# An antibody Fv against a winged helix-turn-helix domain

The starting design is an antibody Fv that meets its target, a winged helix-turn-helix domain-containing protein from Halorubraceae, with loops from both chains.

Target sequence: MGYDKKPADDDIVEFLKSIDYAARPAEIADATGYSQNYVTGRCRVMWENDQIQREQGRYIVGHDIPGLDSPVVLPEDRKSLVEIVKSVAPSRVSEVRSKSADDIRSFIRDELATDTYPLGNRKVSYATG

Starting design: VH: QVQLVQSGAEVKKPGASVKVSCKASGYTKGIRAMHWVRQAPGQGLEWMGETILPEPFSTYNEKFKGKATMTRDTSTSTAYMELSSLRSEDTAVYYCTIFPNMKLDDSYWGQGTLVTVSS VL: DIVMTQTPLSLSVTPGQPASISCRSSQSLLTLLGYNSLEWYLQKPGQSPKLLIYKGSNRASGVPDRFSGSGSGTGFTLKISRVEAEDVGVYYCFQKYNNPYTFGGGTKLEIK

This is the structural model for those sequences.
Amino acid sequence: MGYDKKPADDDIVEFLKSIDYAARPAEIADATGYSQNYVTGRCRVMWENDQIQREQGRYIVGHDIPGLDSPVVLPEDRKSLVEIVKSVAPSRVSEVRSKSADDIRSFIRDELATDTYPLGNRKVSYATG
Amino acid sequence: QVQLVQSGAEVKKPGASVKVSCKASGYTKGIRAMHWVRQAPGQGLEWMGETILPEPFSTYNEKFKGKATMTRDTSTSTAYMELSSLRSEDTAVYYCTIFPNMKLDDSYWGQGTLVTVSS
Amino acid sequence: DIVMTQTPLSLSVTPGQPASISCRSSQSLLTLLGYNSLEWYLQKPGQSPKLLIYKGSNRASGVPDRFSGSGSGTGFTLKISRVEAEDVGVYYCFQKYNNPYTFGGGTKLEIK
């Protein structure tokens, strides 16, 4: 008896195939139009049944994903930048707590936009106000 | 093109219940969840929760847990929201809505249902 | 809960002039996919809300190009390059980053 596939699972896989980066359940929910709580449960079931892959709480389909062609636009404000560091590399948040916004942007670009972290080798740019 | 048509206005006494319906008609590709939003008289918009459509699964704004019950009937393409133990502060216009997603670059809103709670 | 703060509360604009509405969120709305989970709605008098902008800067279907959204993270701006009489109403920003989803308090736009 295989896993109990639900209609949402196909929409989740379709979305994951349309991106070249691992996505969190919240991002999958926003894209597919399902609720975040429902998507979280479905992704876990699919991962446990070898239907999708998981990397640090994020989900992907396939094996290698090159960096995104589109740049990540970093925000101007320090609070948002700290949240990005928490999201990408929670163990390194303490390294940025005393940094200025400019220094945090450089930290993200130089140290977190690498193959070690979920951002990968993506280009990073800054929001213009 | 999707149209959301809601049930008509209701006048209720405190302590009563009301069930608002929202029927979807037209092309429904890309529709995955129905959301509910309230607007008290002269006030802004407030998200209440959502029901996904393929399965009986609802997620609520914590503020409305125990007040609202959101359901759907796929055979009639109709979503429902029941408000229990009505109080005067529940007087509002209640909207059903579908938000944008990867298959929808727009939103769809019902016309709103005025629920008036008065003694 | 993510608090959405809009400024100004109201504005009165001469037709043909620009308008700018600000929205700030208490948390970053930027996703790792490079977009912001932020929408702008217009509610014209006596009508249901209507989507103007999604993902921070994408115009919804049928929305004139005089409307533009910008910003990232916690600060967002809706701009109307030339205000027209039909633009009267209340503008709301809305985040879909985390439950509960929350609207800003609204900005009323009037013609003077």

Binder residues carry H: or L: for the heavy or light chain and are numbered sequentially along each; target residues have no prefix. The heavy chain covers A31 through Y38 and reaches the acidic D11 and E14. The light chain lies against F15, I19, Y21, E27 and D30. Nothing here is measured in a laboratory: structures and outcomes alike are computed. Each mutant is compared with the parent sequence, the best design up to that point.

## Salt bridges and nonpolar contacts

The H:R32H, H:I52V, L:K96N mutant is predicted to bind less strongly than the parent sequence. In the parent, H:R32 pairs with D11 and hydrogen-bonds to Y34, H:I52 rests against Y34 and Y38, and L:K96 pairs with D30. The mutant has no reliable placement. Removing positive charges from an acidic surface is a plausible cause, though the mutations are not separated.

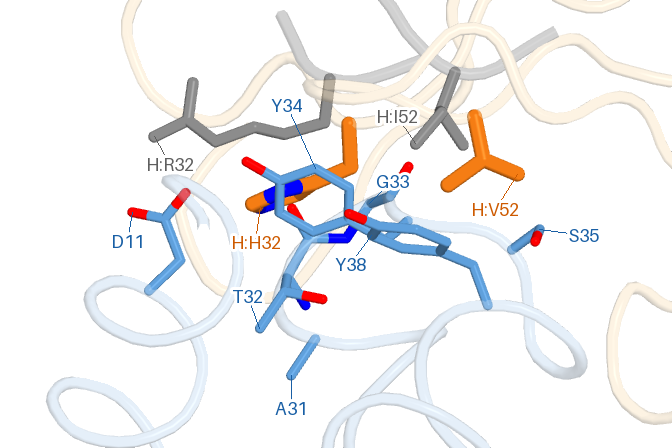
H:R32H and H:I52V overlaid on the parent's pose near D11, Y34 and Y38, with old side chains gray, new ones orange and target residues blue. These views use one predicted model apiece and draw its polar contacts as dashes; a bond that most other predictions lack is treated as absent in the text.

L:L33I would seem to leave predicted affinity lower. The leucine touches F15, I19 and E27, whereas the isoleucine mutant finds no dependable pose. Branching nearer the backbone may fit poorly in this particular background.

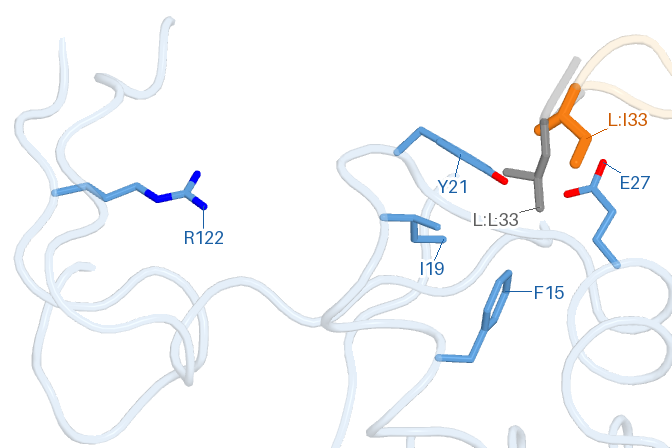
L:L33I beside F15, I19, Y21 and E27.

## The heavy-chain loops

Modelled binding by the H:P54Y mutant surpasses that of the parent sequence, and the mutation is kept. The proline touches P7 and Y34, yet the tyrosine holds no lasting contact, and H:E55 loses its hydrogen bond to Y38. Elsewhere, H:A33 gains a backbone hydrogen bond with G33 and H:M102 reaches D11, so the benefit may come indirectly from how the loops settle.

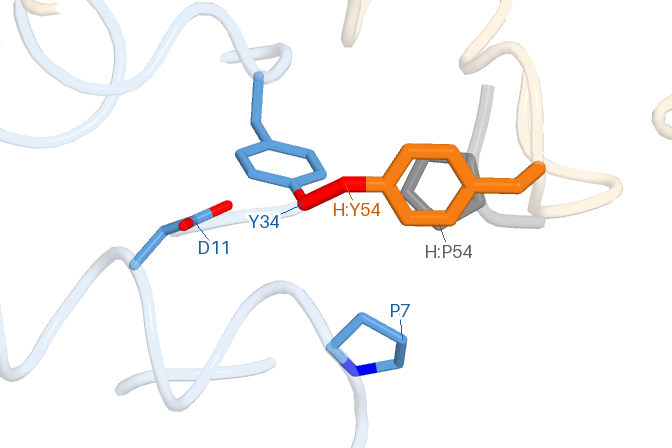
H:P54Y with P7, D11 and Y34.

The computed binding call for H:I52D is a large loss, and the parent stands. The isoleucine lies against Y34 and Y38; with aspartate, the complex cannot be placed with confidence. Burying a carboxylate beside aromatic rings is costly unless it finds hydrogen-bond partners, which it may lack here.

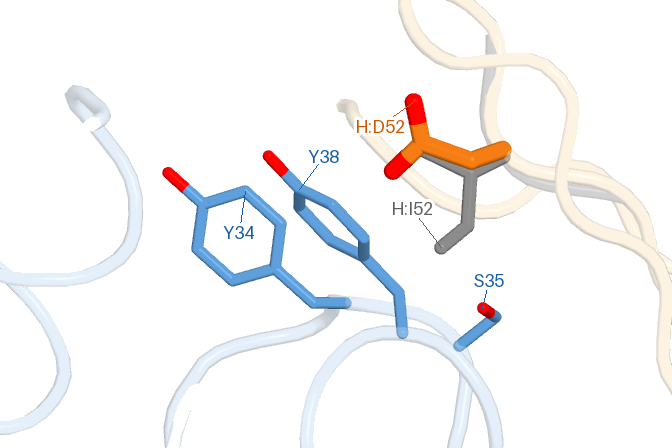
H:I52D beside Y34, S35 and Y38.

The predicted affinity of the H:K103H mutant comes out ahead, making it the parent sequence. Lysine's salt bridge with E14 gives way to a histidine that touches and hydrogen-bonds to D11, while H:M102 loses its contact there. The compact ring may offer a better-positioned donor than the flexible lysine.

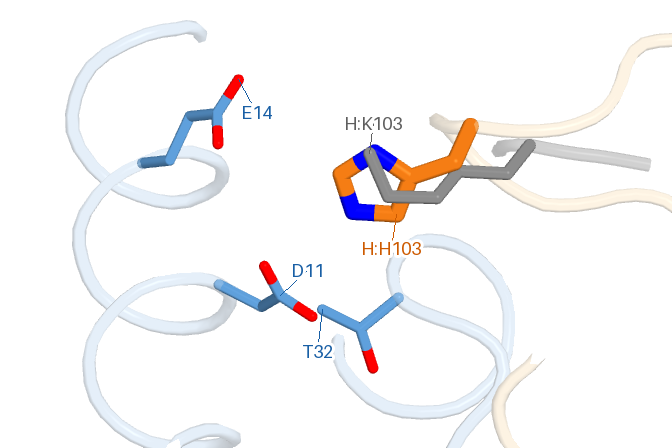
H:K103H with D11, E14 and T32.

The H:R32D, H:F57N, L:Y101S mutant is expected to bind far less strongly than its parent. It replaces D11's salt-bridge partner with a like charge and removes aromatic rings that touch N37 and Y38 (H:F57) and Q36 (L:Y101). No reliable pose emerges, and repulsion, lost surface or both could be responsible.

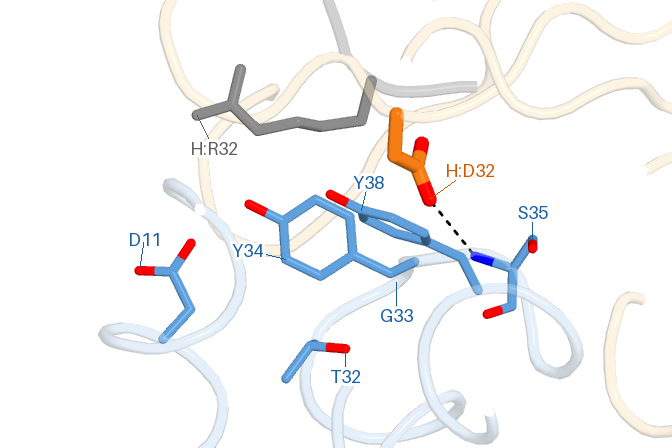
H:R32D near D11, G33 and Y34.

H:I52D, now in the H:H103 background, would seem to leave predicted affinity lower, and is not kept. Where isoleucine rests firmly on Y34 and Y38, aspartate only grazes them and S35. H:E50 gains a hydrogen bond to Q36, and H:S58 and H:T59 bond to N37. However, the H:R32–D11 salt bridge goes, as do backbone hydrogen bonds from L:L32 to E27 and L:Y97 to Q36. The aspartate appears to surrender nonpolar contact without gaining a bond of its own.

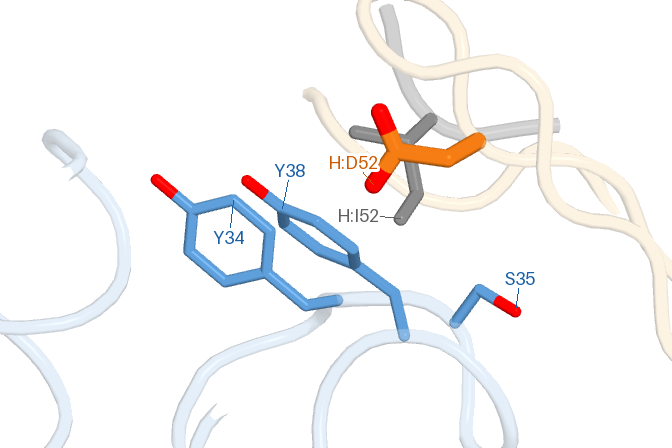
H:I52D with Y34, S35 and Y38.

## CDR-H3 and the light-chain loops

Modelled binding by the H:R32T, H:N101Y, L:L33E mutant trails far behind the parent's. The arginine that pairs with D11 is gone, a bulky ring replaces the asparagine lying against T32 and G33, and glutamate replaces a leucine touching F15, Y21 and E27. An acid next to E27 is likely unwelcome, but the mutant has no dependable pose and no single cause can be assigned.

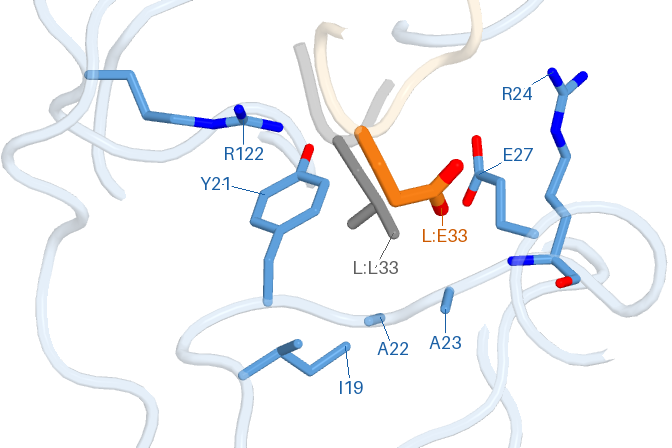
L:L33E overlaid on the parent's pose near I19, Y21 and E27.

The computed call for H:N101L, L:K55F and L:Y97H together is a large loss. In the parent, H:N101 meets T32 and G33, L:K55 brushes D30, and L:Y97 hydrogen-bonds to R24 and, through backbone, to Q36. The mutant's placement is uncertain; its greasier side chains at H:101 and L:55 may suit this polar surface poorly.

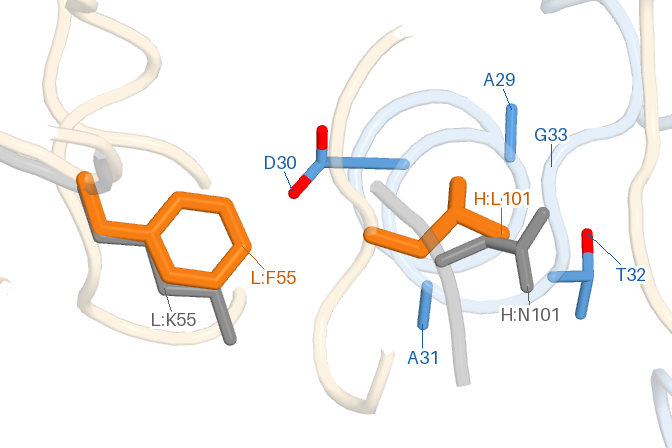
H:N101L and L:K55F overlaid on the parent's pose near D30, T32 and G33.

The L:G34D mutant comes out ahead in predicted affinity and becomes the parent sequence. The glycine just grazes R122, and the aspartate makes no persistent contact, so the contacts do not explain the gain.

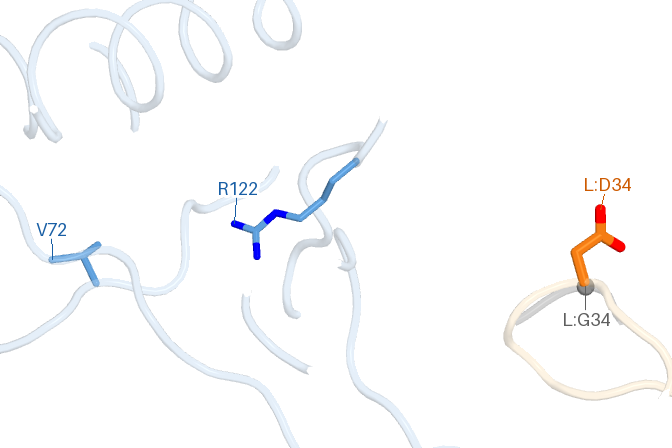
L:G34D with V72 and R122.

## CDR-H2 and the Y34–Y38 stretch

The H:I52D, H:Y54P, L:L33I mutant is predicted to bind more strongly than its parent, and all three mutations are carried forward. H:D52 retains contact with Y34 and Y38 and now hydrogen-bonds to both the side chain and backbone of S35. H:P54 brushes Y34, where the tyrosine has no steady partner. L:I33 keeps F15 and Y21 and trades E27 for I19. H:E50 gains hydrogen bonds to Q36, while L:L32 loses its bond to E27.

H:I52D and L:L33I each lower predicted binding when made alone in earlier parents, so context matters. The restored proline may shape the loop so that aspartate finds its partners, but no mutant isolates this.

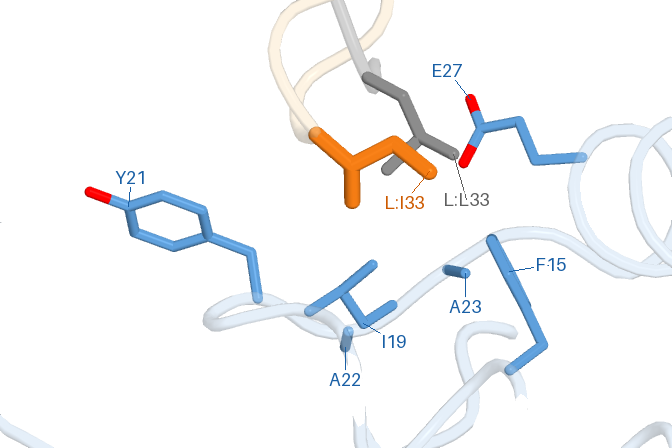
L:L33I among F15, I19, Y21 and E27.

H:D52L, H:E55P and H:S58T together would seem to leave predicted affinity far lower, with no reliable pose. Leucine cannot reproduce aspartate's hydrogen bonds to S35. Proline replaces a glutamate touching Y38 and constrains the loop, while threonine adds a branch where H:S58 makes a backbone bond with N37. Any of these could contribute.

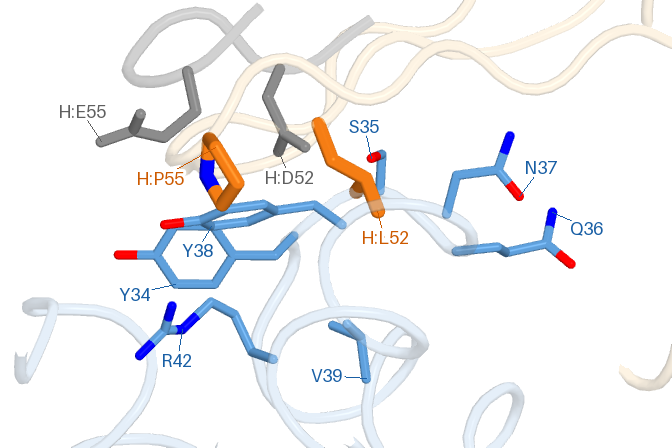
H:D52L and H:E55P overlaid on the parent's pose near Y34, S35 and Y38.

## Side chains in CDR-L1, CDR-L3 and CDR-H3

Modelled binding by the L:L32H, L:I33V, L:Y97G mutant resembles that of the parent, which is retained. L:32 shifts from R58 to Y21, valine loses isoleucine's hold on F15, I19 and Y21, and glycine keeps only the backbone bond to R24. H:R32 also exchanges its hydrogen bond to Y34 for one to T32. New contacts from L:Y35 to F15 and L:T31 to E27 may offset the losses.

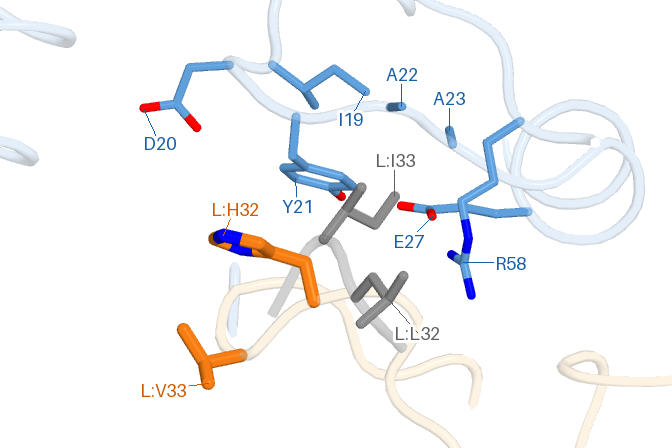
L:L32H and L:I33V near I19, Y21, E27 and R58.

The computed call for H:P100I is no change, and the proline stays. Either side chain only skims D30, and H:M102's loss of contact with D11 appears to cost little.

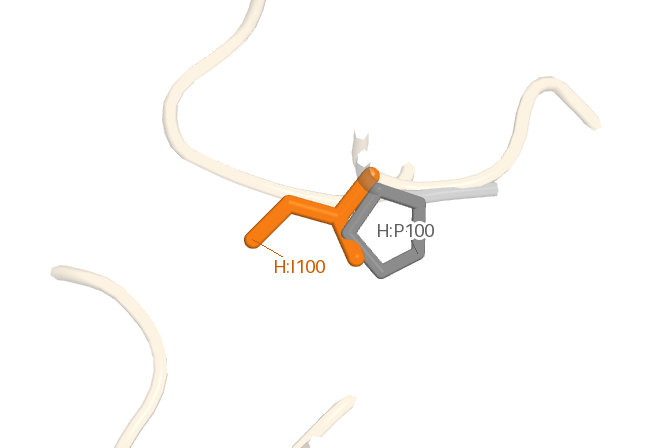
H:P100I with the parent overlaid on the new pose, and no target residue near enough to draw.

The predicted affinity of the L:D34G mutant comes out even, so the parent is unchanged. Neither residue holds a steady contact, and the aspartate's earlier advantage does not show in this background.

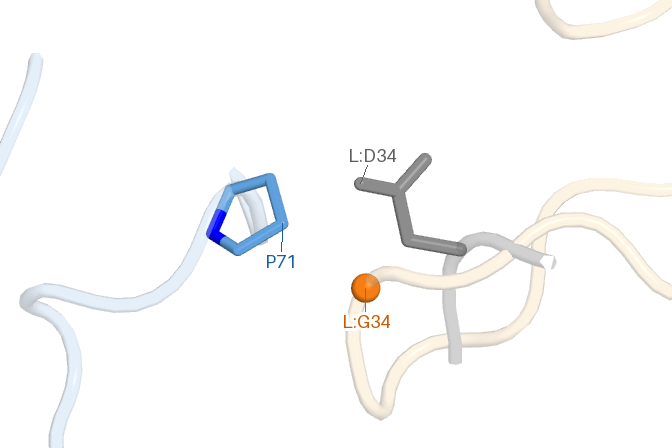
L:D34G near P71.

## The whole interface

The best design carries H:I52D, H:K103H, L:L33I and L:G34D, with H:P54 restored. It is predicted to bind far better than the starting design, with moderate confidence in the modelled interface.

Final design: VH: QVQLVQSGAEVKKPGASVKVSCKASGYTKGIRAMHWVRQAPGQGLEWMGETDLPEPFSTYNEKFKGKATMTRDTSTSTAYMELSSLRSEDTAVYYCTIFPNMHLDDSYWGQGTLVTVSS VL: DIVMTQTPLSLSVTPGQPASISCRSSQSLLTLIDYNSLEWYLQKPGQSPKLLIYKGSNRASGVPDRFSGSGSGTGFTLKISRVEAEDVGVYYCFQKYNNPYTFGGGTKLEIK

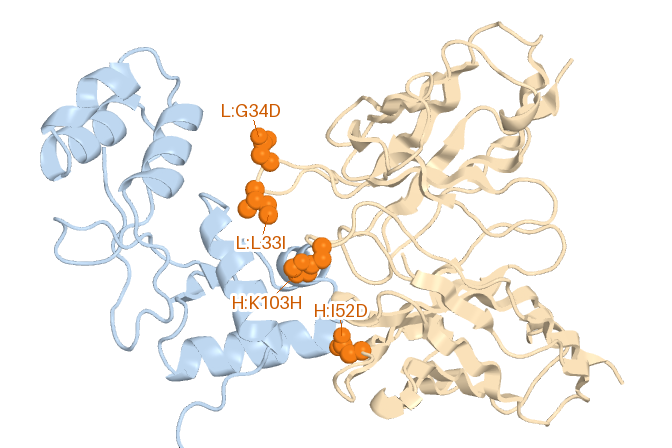
The final complex, with the target pale blue, the binder pale orange and side chains differing from the start as orange spheres.

The predictions favor positive charges and hydrogen-bond donors facing the target's acids: H:R32 and H:H103 at D11, and L:K96 and L:Y35 at D30. Along A31–Y38, they favor backbone pairing from H:M102 and H:A33, an aromatic H:F57 against Y38, and polar partners for Q36 and N37. H:52 needs either isoleucine against the tyrosines or an aspartate able to bond to S35, seen only alongside H:P54 and L:I33. The F15, I19 and Y21 patch suits an aliphatic L:33, whose best shape depends on its surroundings. H:100 and L:34 appear tolerant in the final background.

The predictions argue against a carboxylate without partners at H:52. They also caution against acids facing D11 or E27 and against replacing H:R32 or H:N101, although those mutations are seen only in combinations.